# Shaping an antibody interface on YqfC

The surface covered on sporulation protein YqfC consists mostly of beta strands and their adjoining loops. It is rich in charge, with arginine, lysine and glutamate side chains lying among valines and isoleucines. The binder is an antibody Fv, the paired variable domains of a heavy and a light chain.

Target sequence: MSGKGRTIQRFTEILEIPPEVLVNVPRVEVVGHLQFRVENHRGLEQYEPHRVVLRIPDGRLIVTGRELVIGWIDKNELLVTGQVRSLVFKAGNL

Starting design: VH: QVQLVQSGAEVKKPGSSVKVSCKASGYTFTNNAIEWVRQAPGQGLEWMGIIDPVDGYTDYNQRFKGRVTITADESTSTAYMELSSLRSEDTAVYYCARGLEAYGRSLDLWGQGTLVTVSS VL: DIVMTQTPLSLSVTPGQPASISCRSSQSLLGEFGLGYLHWYLQKPGQSPQLLIYEVSNRFSGVPDRFSGSGSGTDFTLKISRVEAEDVGVYYCMQYWNGTSTFGQGTKLEIK

Predicted complex (target, then binder):
């Protein structure tokens, strides 16, 4: 498969993600610099107006910004609004 | 092979400063926080502060009133704790420990401890 | 600042008998969605502390199953079902809350 053919196959495979994979992957949606939403989180590690640290299955998600406010949170979802500056995925150990 | 190795014992005079180093090896330094804990002779553990090497975030036990500064050097995988305006009450063993994110920032790996003695 | 209070401060136990150590925090640690965690450590004589229990009730790797942790809100307990000679040392609870941590005063365990 040269690059074009392999790309088409990869998109098709992504669209058919098995349900069991979805429960173990964080899903992050970002709307510009205005908000982010996370599904499949494992809880907050830290919350400050300029720094939000979120546990996820394979590590942590660190979000920096200004005036970050939790819009809502439940067991599986988190919405934060404010000025979003960066999002960094990091391994949680080793 | 996974370890935290601290600098050697120090003897200091009141009013001076001490800087203890903590070198991490065997794991990716920026994946976890480094926290500092001290223990005065015959006393319990006292949490001093934290640095997260990934973004340089720090926070401190307010009991030290800004006398403690924690830094990290990613290029050498080394964290530092500096305590200034030393008093005799600061005589203690100072530990560094790794804060394990997947386990609620629990401290799973500890350095060997560094004795700092403050005397005239 | 959160204060962690351990009771008892000293405990003398006949080998083979159970032991129980309590830890109370000045504010609730268990938020529905995180931010607070509680851990237990043992410091054996002449050694650095070692992790026993993380997040209230989970035994760390290599910790014998005679150790168990429980609790919620402000009250937490470490239990040793059958104390052995190697369990001698000082036990500490530690609270993590939103970026900072606080230890209890410690509980010294001795063998009768």
């Amino acid at each position: 498969m040269s690059g074009k053919g392999r790309t088409i196959q990869r998109f098709t495979e992504i669209l058919e993600i098995p349900p069991e994979v979805l429960v173990n992957v964080p899903r992050v949606e970002v709307v510009g610099h205005l908000q982010f939403r996370v599904e499949n989180h494992r809880g907050l590690e830290q919350y400050e107006p300029h720094r939000v640290v979120l546990r996820i299955p394979d590590g942590r998600l660190i979000v920096t910004g200004r005036e970050l406010v939790i819009g809502w949170i439940d067991k599986n979802e988190l919405l934060v609004t404010g000025q979003v500056r960066s999002l960094v995925f990091k391994a949680g150990n080793l | 092979q996974v370890q935290l190795v601290q600098s050697g014992a120090e003897v200091k005079k009141p009013g001076s400063s001490v800087k203890v180093s903590c070198k991490a090896s065997g794991y990716t330094f920026t994946n976890n926080a480094i926290e500092w804990v001290r223990q005065a002779p015959g006393q319990g553990l006292e949490w001093m502060g934290i640095i997260d090497p990934v973004d340089g975030y720090t926070d401190y036990n307010q009991r030290f009133k800004g006398r403690v500064t924690i830094t990290a050097d990613e290029s050498t995988s080394t964290a530092y704790m500096e305590l200034s305006s030393l008093r005799s009450e600061d005589t203690a063993v100072y530990y560094c420990a790794r804060g394990l994110e997947a386990y609620g920032r629990s401290l799973d790996l500890w350095g060997q401890g560094t004795l700092v003695t403050v005397s005239s | 600042d959160i204060v962690m209070t351990q009771t008892p401060l000293s405990l003398s136990v006949t080998p083979g008998q159970p032991a129980s150590i309590s830890c109370r925090s000045s504010q609730s640690l268990l938020g529905e969605f995180g931010l607070g965690y509680l851990h237990w450590y043992l410091q054996k004589p002449g050694q650095s502390p070692q992790l026993l229990i993380y997040e209230v009730s989970n035994r760390f790797s290599g910790v014998p199953d005679r150790f168990s942790g429980s609790g919620s809100g402000t009250d937490f307990t470490l239990k040793i079902s059958r104390v052995e000679a190697e369990d001698v040392g000082v036990y500490y609870c530690m609270q993590y809350w939103n970026g900072t941590s606080t230890f209890g005063q410690g509980t010294k365990l001795e063998i009768k």

All structures and outcomes here are computed predictions, and none comes from an experiment. Numbering runs sequentially along each chain, not by an antibody scheme. Binder residues are marked heavy or light, and all others belong to the target. Each design is compared with the parent, the best design so far.

## Heavy N31I, heavy Y57S and light E55Y

Heavy N31, in CDR-H1, hydrogen-bonds to the backbone of target L94. Heavy Y57, in CDR-H2, hydrogen-bonds to Q46 and rests against R51, while light E55, in CDR-L2, forms a salt bridge with R55.

The modelled interface deteriorates sharply, and the antibody can no longer be placed with confidence. Giving up an amide, an aromatic ring and a charge together probably removes too much support.

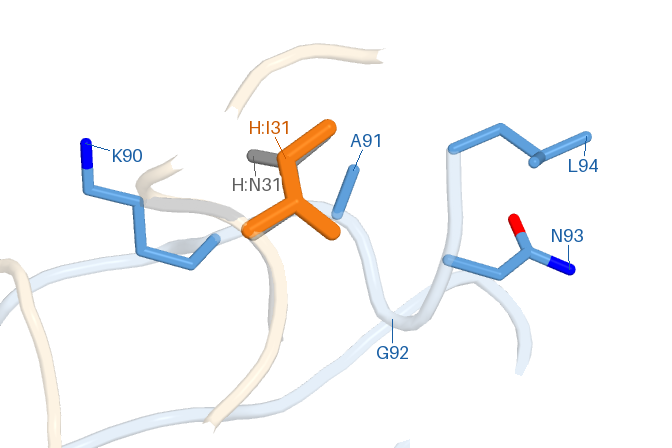
Heavy N31I is overlaid on the parent's pose near target K90 to L94, with the old side chain gray, the new one orange and the target's residues blue. The close-ups each come from a single predicted structure, whose polar contacts are dashed; the text counts only contacts that most of the models share.

## Heavy N31K, heavy D55K and heavy R105E

Heavy N31 touches target L94, and heavy D55, in CDR-H2, pairs with R51. Heavy R105, in CDR-H3, sits near the like charge of R60.

The combination is predicted to be very harmful, leaving no reliable pose. Lysine facing R51 would turn attraction into repulsion, which may outweigh any relief near R60.

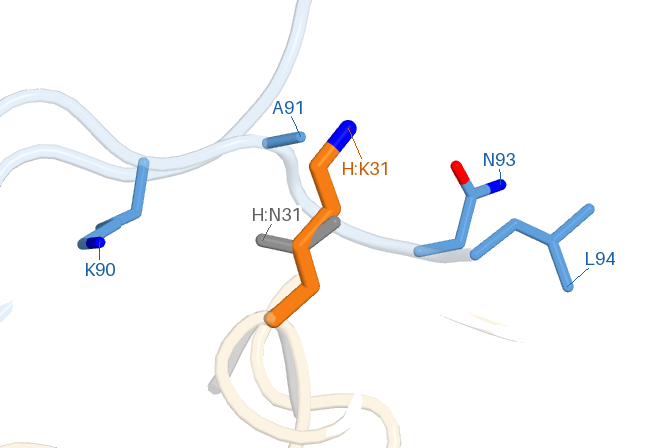
Heavy N31K is overlaid on the parent's pose beside target N93 and L94.

## Heavy R98F and light E55W

Heavy R98, in CDR-H3, only grazes target L94, whereas light E55 makes its salt bridge with R55.

With both replaced, the modelled interface deteriorates. The pose is uncertain, but tryptophan cannot supply the negative charge that R55 had as a partner.

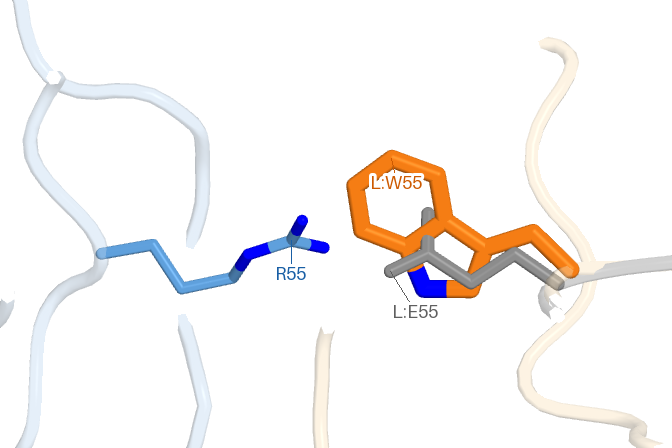
Light E55W is superimposed on the parent's pose next to target R55.

## Heavy V54I, heavy E101S and light L35K

Heavy V54, in CDR-H2, leans on target K90, and heavy E101, in CDR-H3, forms a salt bridge with R60. Light L35, in CDR-L1, touches L44 and Q46 and shares a backbone hydrogen bond with L44.

These substitutions are predicted to be harmful, and no dependable arrangement emerges. Serine gives up the salt bridge and lysine brings charge into a packed site, so either could be responsible.

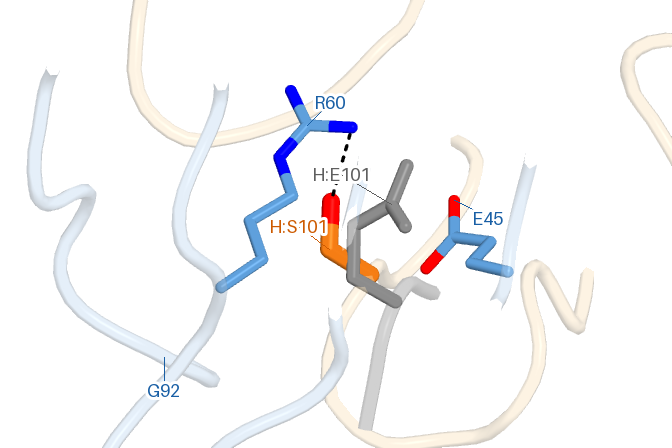
Heavy E101S is shown with target E45, R60 and G92.

## Heavy D55A and light F33D

Heavy D55 pairs with target R51. Light F33, in CDR-L1, lies against I73, D74 and K75, and its backbone bonds to that of L44.

The modelled interface deteriorates, with the antibody's position in doubt. Likely costs are the lost salt bridge and an acid placed near hydrophobic I73 and acidic D74.

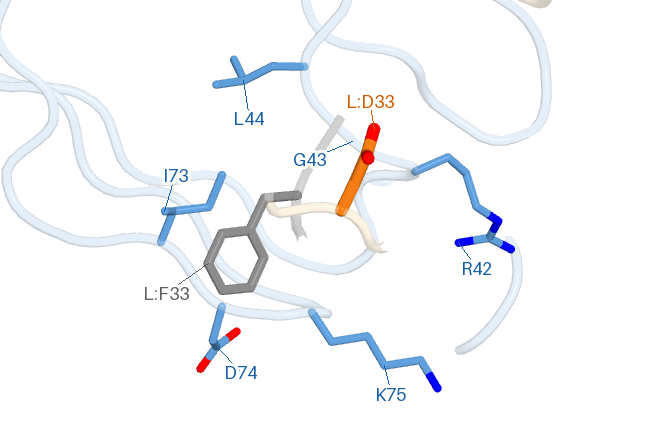
Light F33D is overlaid on the parent's pose among target L44, I73, D74 and K75.

## Heavy V54L and light N98V

Heavy V54 contacts target K90. Light N98, in CDR-L3, sits against Q46 and hydrogen-bonds to the backbone of Y47.

This pair is predicted to be strongly harmful and yields no trustworthy pose. Valine's side chain cannot hydrogen-bond, and leucine's different branching may fit poorly against K90.

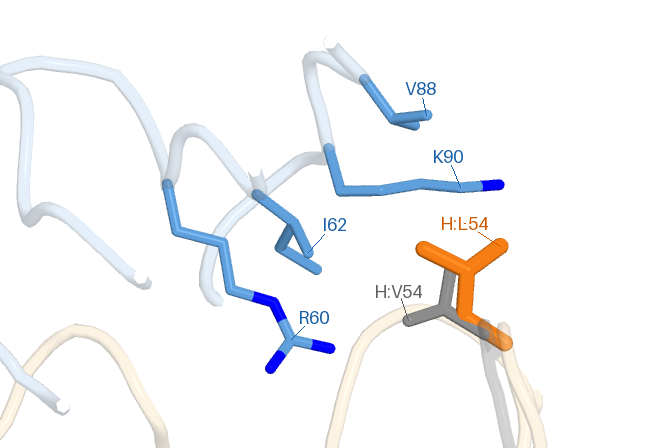
Heavy V54L is superimposed on the parent's pose near target I62, V88 and K90.

## Heavy D55Q and heavy E101V

Both acids face target arginines: heavy D55 pairs with R51, and heavy E101 with R60.

Neutralizing them makes the modelled interface deteriorate severely. No new contacts can be assigned, but the loss of two salt bridges is a plausible cause.

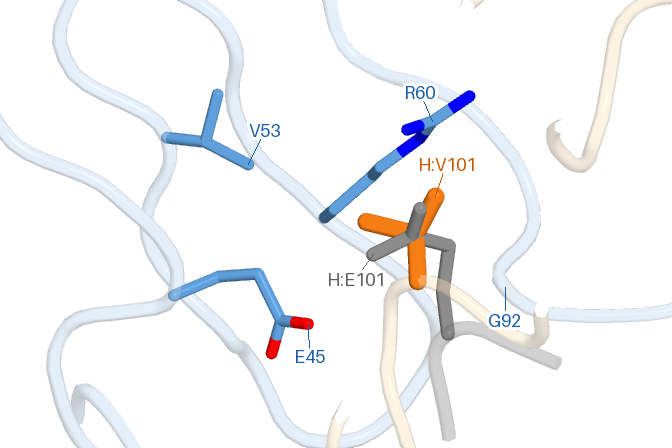
Heavy E101V is overlaid on the parent's pose beside target R60 and G92.

## Heavy Y57L and heavy R98Y

Heavy Y57 engages target Q46 and R51, while heavy R98 makes only glancing contact with L94.

The exchange is predicted to be very harmful, and the pose becomes unreliable. Leucine has neither tyrosine's hydroxyl nor its flat ring, which probably suit this polar patch.

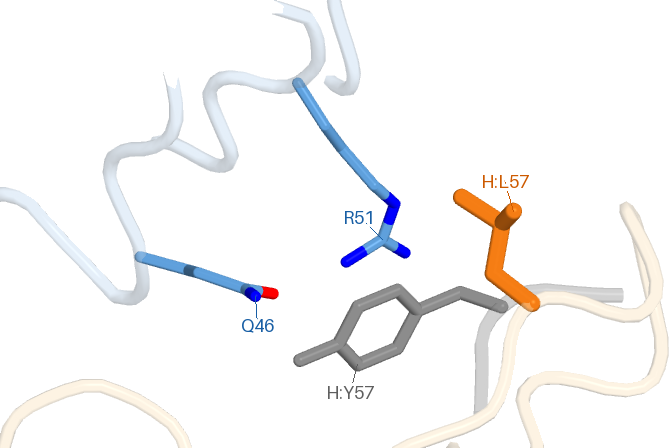
Heavy Y57L is superimposed on the parent's pose with target Q46 and R51.

## Light F33Q and light G99A

Light F33 covers target I73 to K75, and light G99, in CDR-L3, just brushes Q46.

Here the modelled interface deteriorates greatly, without a settled pose. Both polar replacements of light F33 have accompanied losses, suggesting that I73 prefers a hydrophobic partner, though neither is tested alone.

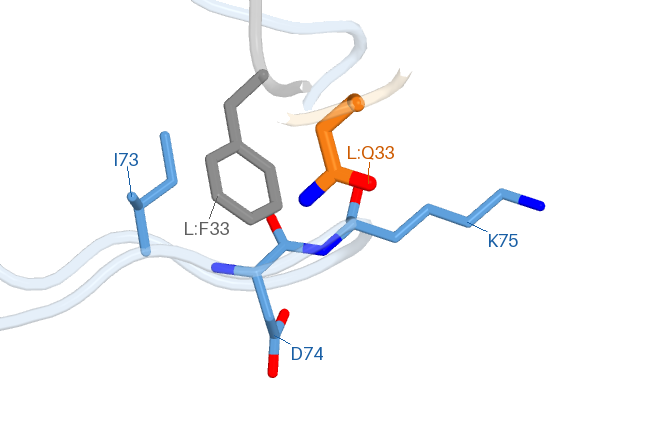
Light F33Q is overlaid on the parent's pose against target I73, D74 and K75.

## Heavy V54I and light G34L

Heavy V54 rests on target K90. Light G34, in CDR-L1, has no side chain and scarcely reaches L44.

The modelled interface improves, and this design becomes the parent. Heavy I54 reaches V88 as well as K90, and light L34 settles against L44 and Q46. Nearby, light Y37 gains a hydrogen bond to E45, light L35 trades Q46 for G43, and light F33 loses its D74 contact and its backbone bond to L44.

Extra nonpolar packing probably outweighs those losses. Heavy V54I also appears in an earlier losing design, so its companions evidently matter.

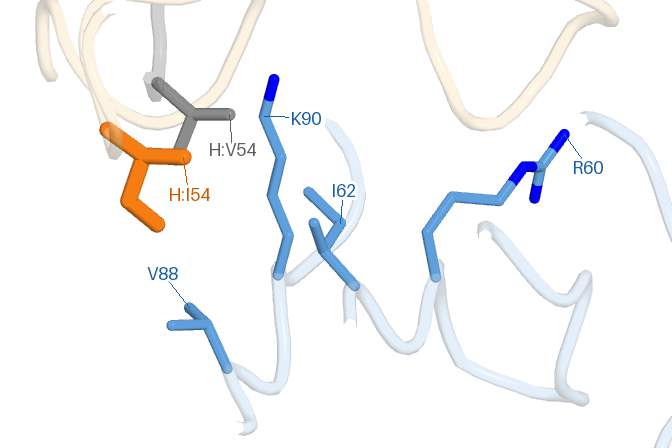
Heavy V54I is shown with target I62, V88 and K90.

## Heavy G99A, heavy R105Y and light L30V

In this parent, heavy G99 and heavy R105, in CDR-H3, and light L30, in CDR-L1, all lack a persistent target contact.

The set is predicted to be helpful and is carried forward. Heavy Y105 lies against E45 and hydrogen-bonds to it, while the other two new residues make no lasting contact. Light L34 and light L35 also close on E45 as light Y96 lets go of it. The tyrosine is the most visible explanation, but its companions could help by shaping their loops.

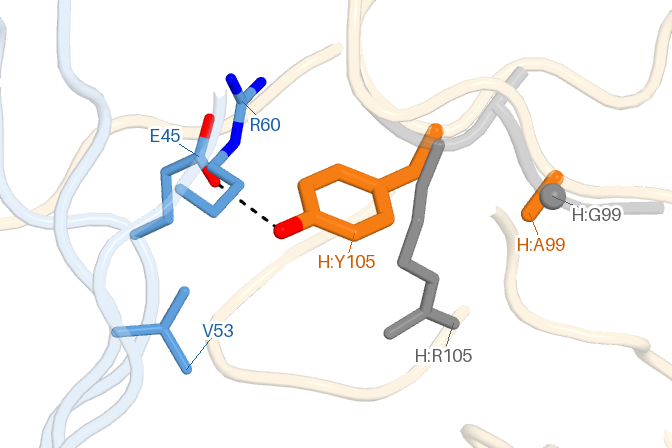
Heavy R105Y and heavy G99A are shown with target E45, V53 and R60.

## Heavy L100N and light G99S

Heavy L100, in CDR-H3, touches the target's terminal L94, and light G99 lies at the fringe of E45 and Q46.

With these two substitutions the modelled interface improves, giving a new parent. Light S99 fits against Q46, heavy N100 only skims N93, and heavy I54 loses V88. A small polar side chain may suit Q46, although the contacts do not clearly explain the gain.

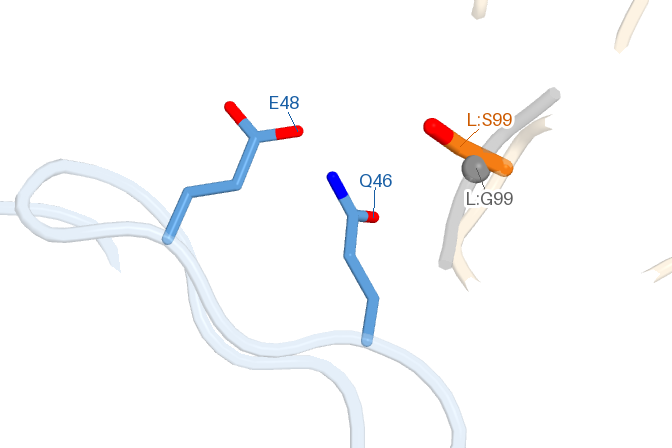
Light G99S is shown beside target Q46 and E48.

## Heavy D55N and heavy Y105R

Heavy D55 retains its salt bridge with target R51, and heavy Y105 now hydrogen-bonds to both E45 and R60.

Changing them is predicted to be highly harmful, and no convincing pose remains. Asparagine keeps aspartate's shape without its charge, while arginine returns a positive charge near R60. Every design replacing heavy D55 has fared worse, which suggests that its charge matters.

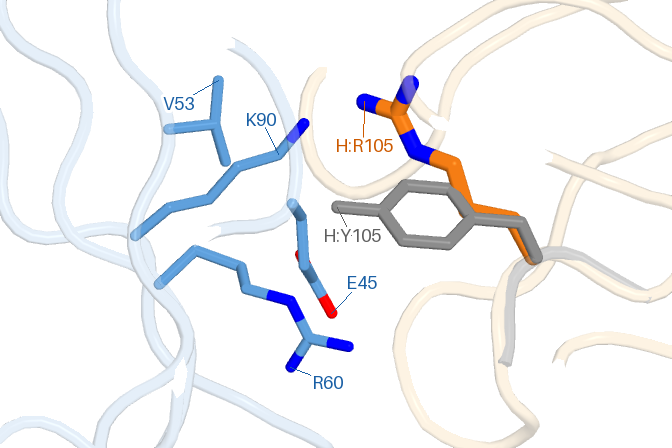
Heavy Y105R is overlaid on the parent's pose near target E45, R60 and K90.

## Heavy I54L and light S99R

Heavy I54 sits against target K90, and light S99 against Q46.

The modelled interface deteriorates. Both contacts survive, and light R99 even adds a salt bridge with E48, although heavy Y57 loses its contact with that residue. The cause is unclear: the new salt bridge may come at the expense of existing packing, or leucine may fit less well.

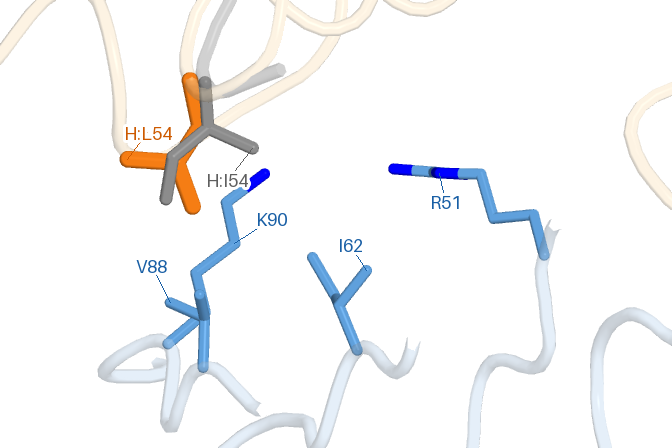
Heavy I54L is shown among target R51, I62, V88 and K90.

## Heavy N32I and heavy Y105A

Heavy N32, in CDR-H1, hardly reaches target K90, whereas heavy Y105 links E45 and R60.

Together the substitutions are predicted to be severely harmful. Heavy I32 stays marginal, and heavy A105 holds no contact. Losing tyrosine's ring and hydroxyl is the likely cause, and gains elsewhere, including a salt bridge from heavy E101 to R60, do not compensate.

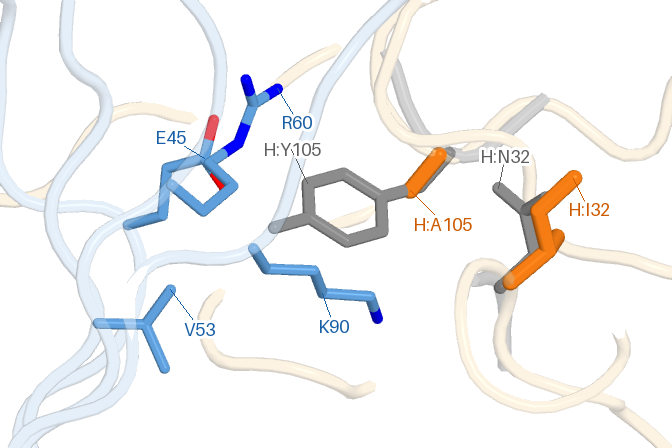
Heavy Y105A and heavy N32I are shown with target E45, R60 and K90.

## Heavy I54D and light S99N

The parent sets heavy I54 against target K90 and light S99 against Q46.

The modelled interface deteriorates steeply. Light N99 keeps the Q46 contact, but heavy D54 nearly loses K90. Although an acid looks like a natural partner for lysine, this position probably needs nonpolar bulk against the lysine's hydrocarbon stem.

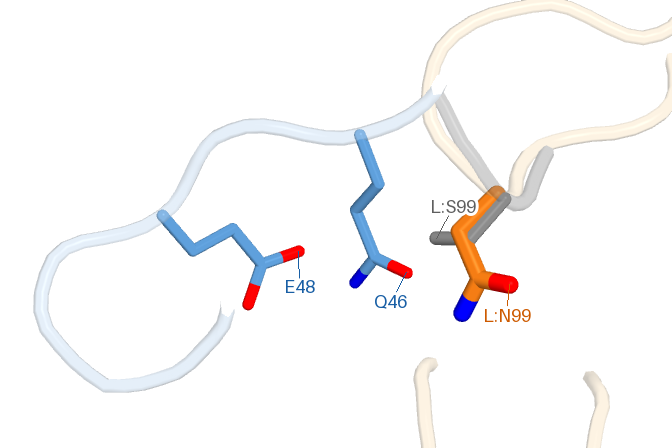
Light S99N is shown next to target Q46 and E48.

## Heavy E101W and light N98H

In this parent, heavy E101 forms a salt bridge with target K90 and a backbone hydrogen bond to R60. Light N98 touches Q46 and bonds to the backbone of Y47.

The pair is predicted to be very harmful. Heavy W101 spreads over G59, R60, A91 and G92 but loses both polar interactions. Light H98 preserves the old contacts and adds E48, and heavy D52 gains a salt bridge with R60. Broader contact apparently cannot replace what the glutamate provides.

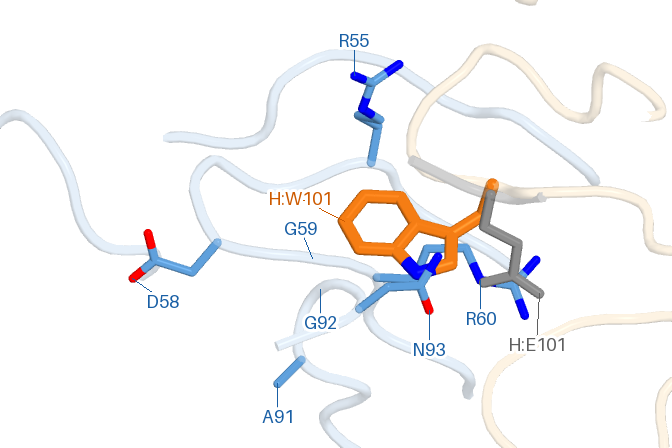
Heavy E101W is shown with target G59, R60, A91 and G92.

## The resulting design

The best design overall is the parent formed by adding heavy L100N and light G99S. It also carries heavy V54I, heavy G99A, heavy R105Y, light L30V and light G34L. Its interface is confidently modelled and predicted to be far better than the starting one.

Final sequence: VH: QVQLVQSGAEVKKPGSSVKVSCKASGYTFTNNAIEWVRQAPGQGLEWMGIIDPIDGYTDYNQRFKGRVTITADESTSTAYMELSSLRSEDTAVYYCARANEAYGYSLDLWGQGTLVTVSS VL: DIVMTQTPLSLSVTPGQPASISCRSSQSLVGEFLLGYLHWYLQKPGQSPQLLIYEVSNRFSGVPDRFSGSGSGTDFTLKISRVEAEDVGVYYCMQYWNSTSTFGQGTKLEIK

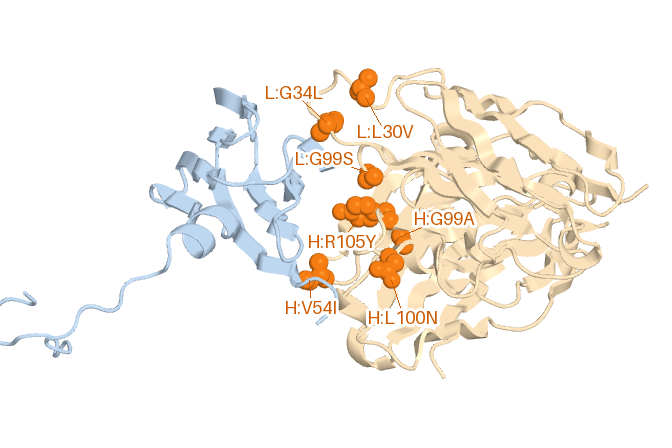
The whole final complex shows the target in pale blue and the binder in pale orange, with side chains that differ from the start as orange spheres.

## What YqfC wants from a binder

Because every design changes several residues, preferences at single positions are inferences. On the heavy chain, the predictions favor acids facing the target's basic patch: heavy D52 and heavy D55 at R51, and heavy D52 and heavy E101 at K90, with nonpolar heavy I54 alongside. They also favor tyrosines that both pack and hydrogen-bond, with heavy Y57 at Q46 and E48, and heavy Y105 between E45 and R60.

On the light chain, they favor hydrophobic side chains at light F33, light L34 and light L35 around target L44, with the phenylalanine extending to I70 and I73. Polar residues complete the site: light Y37 bonds to E45, light N98 bonds to the Y47 backbone, and small light S99 meets Q46.

The predictions argue against neutralizing or reversing the interface acids, replacing the contacting tyrosines, or putting polar groups at the hydrophobic positions. They also caution against larger side chains that gain contacts while displacing existing ones.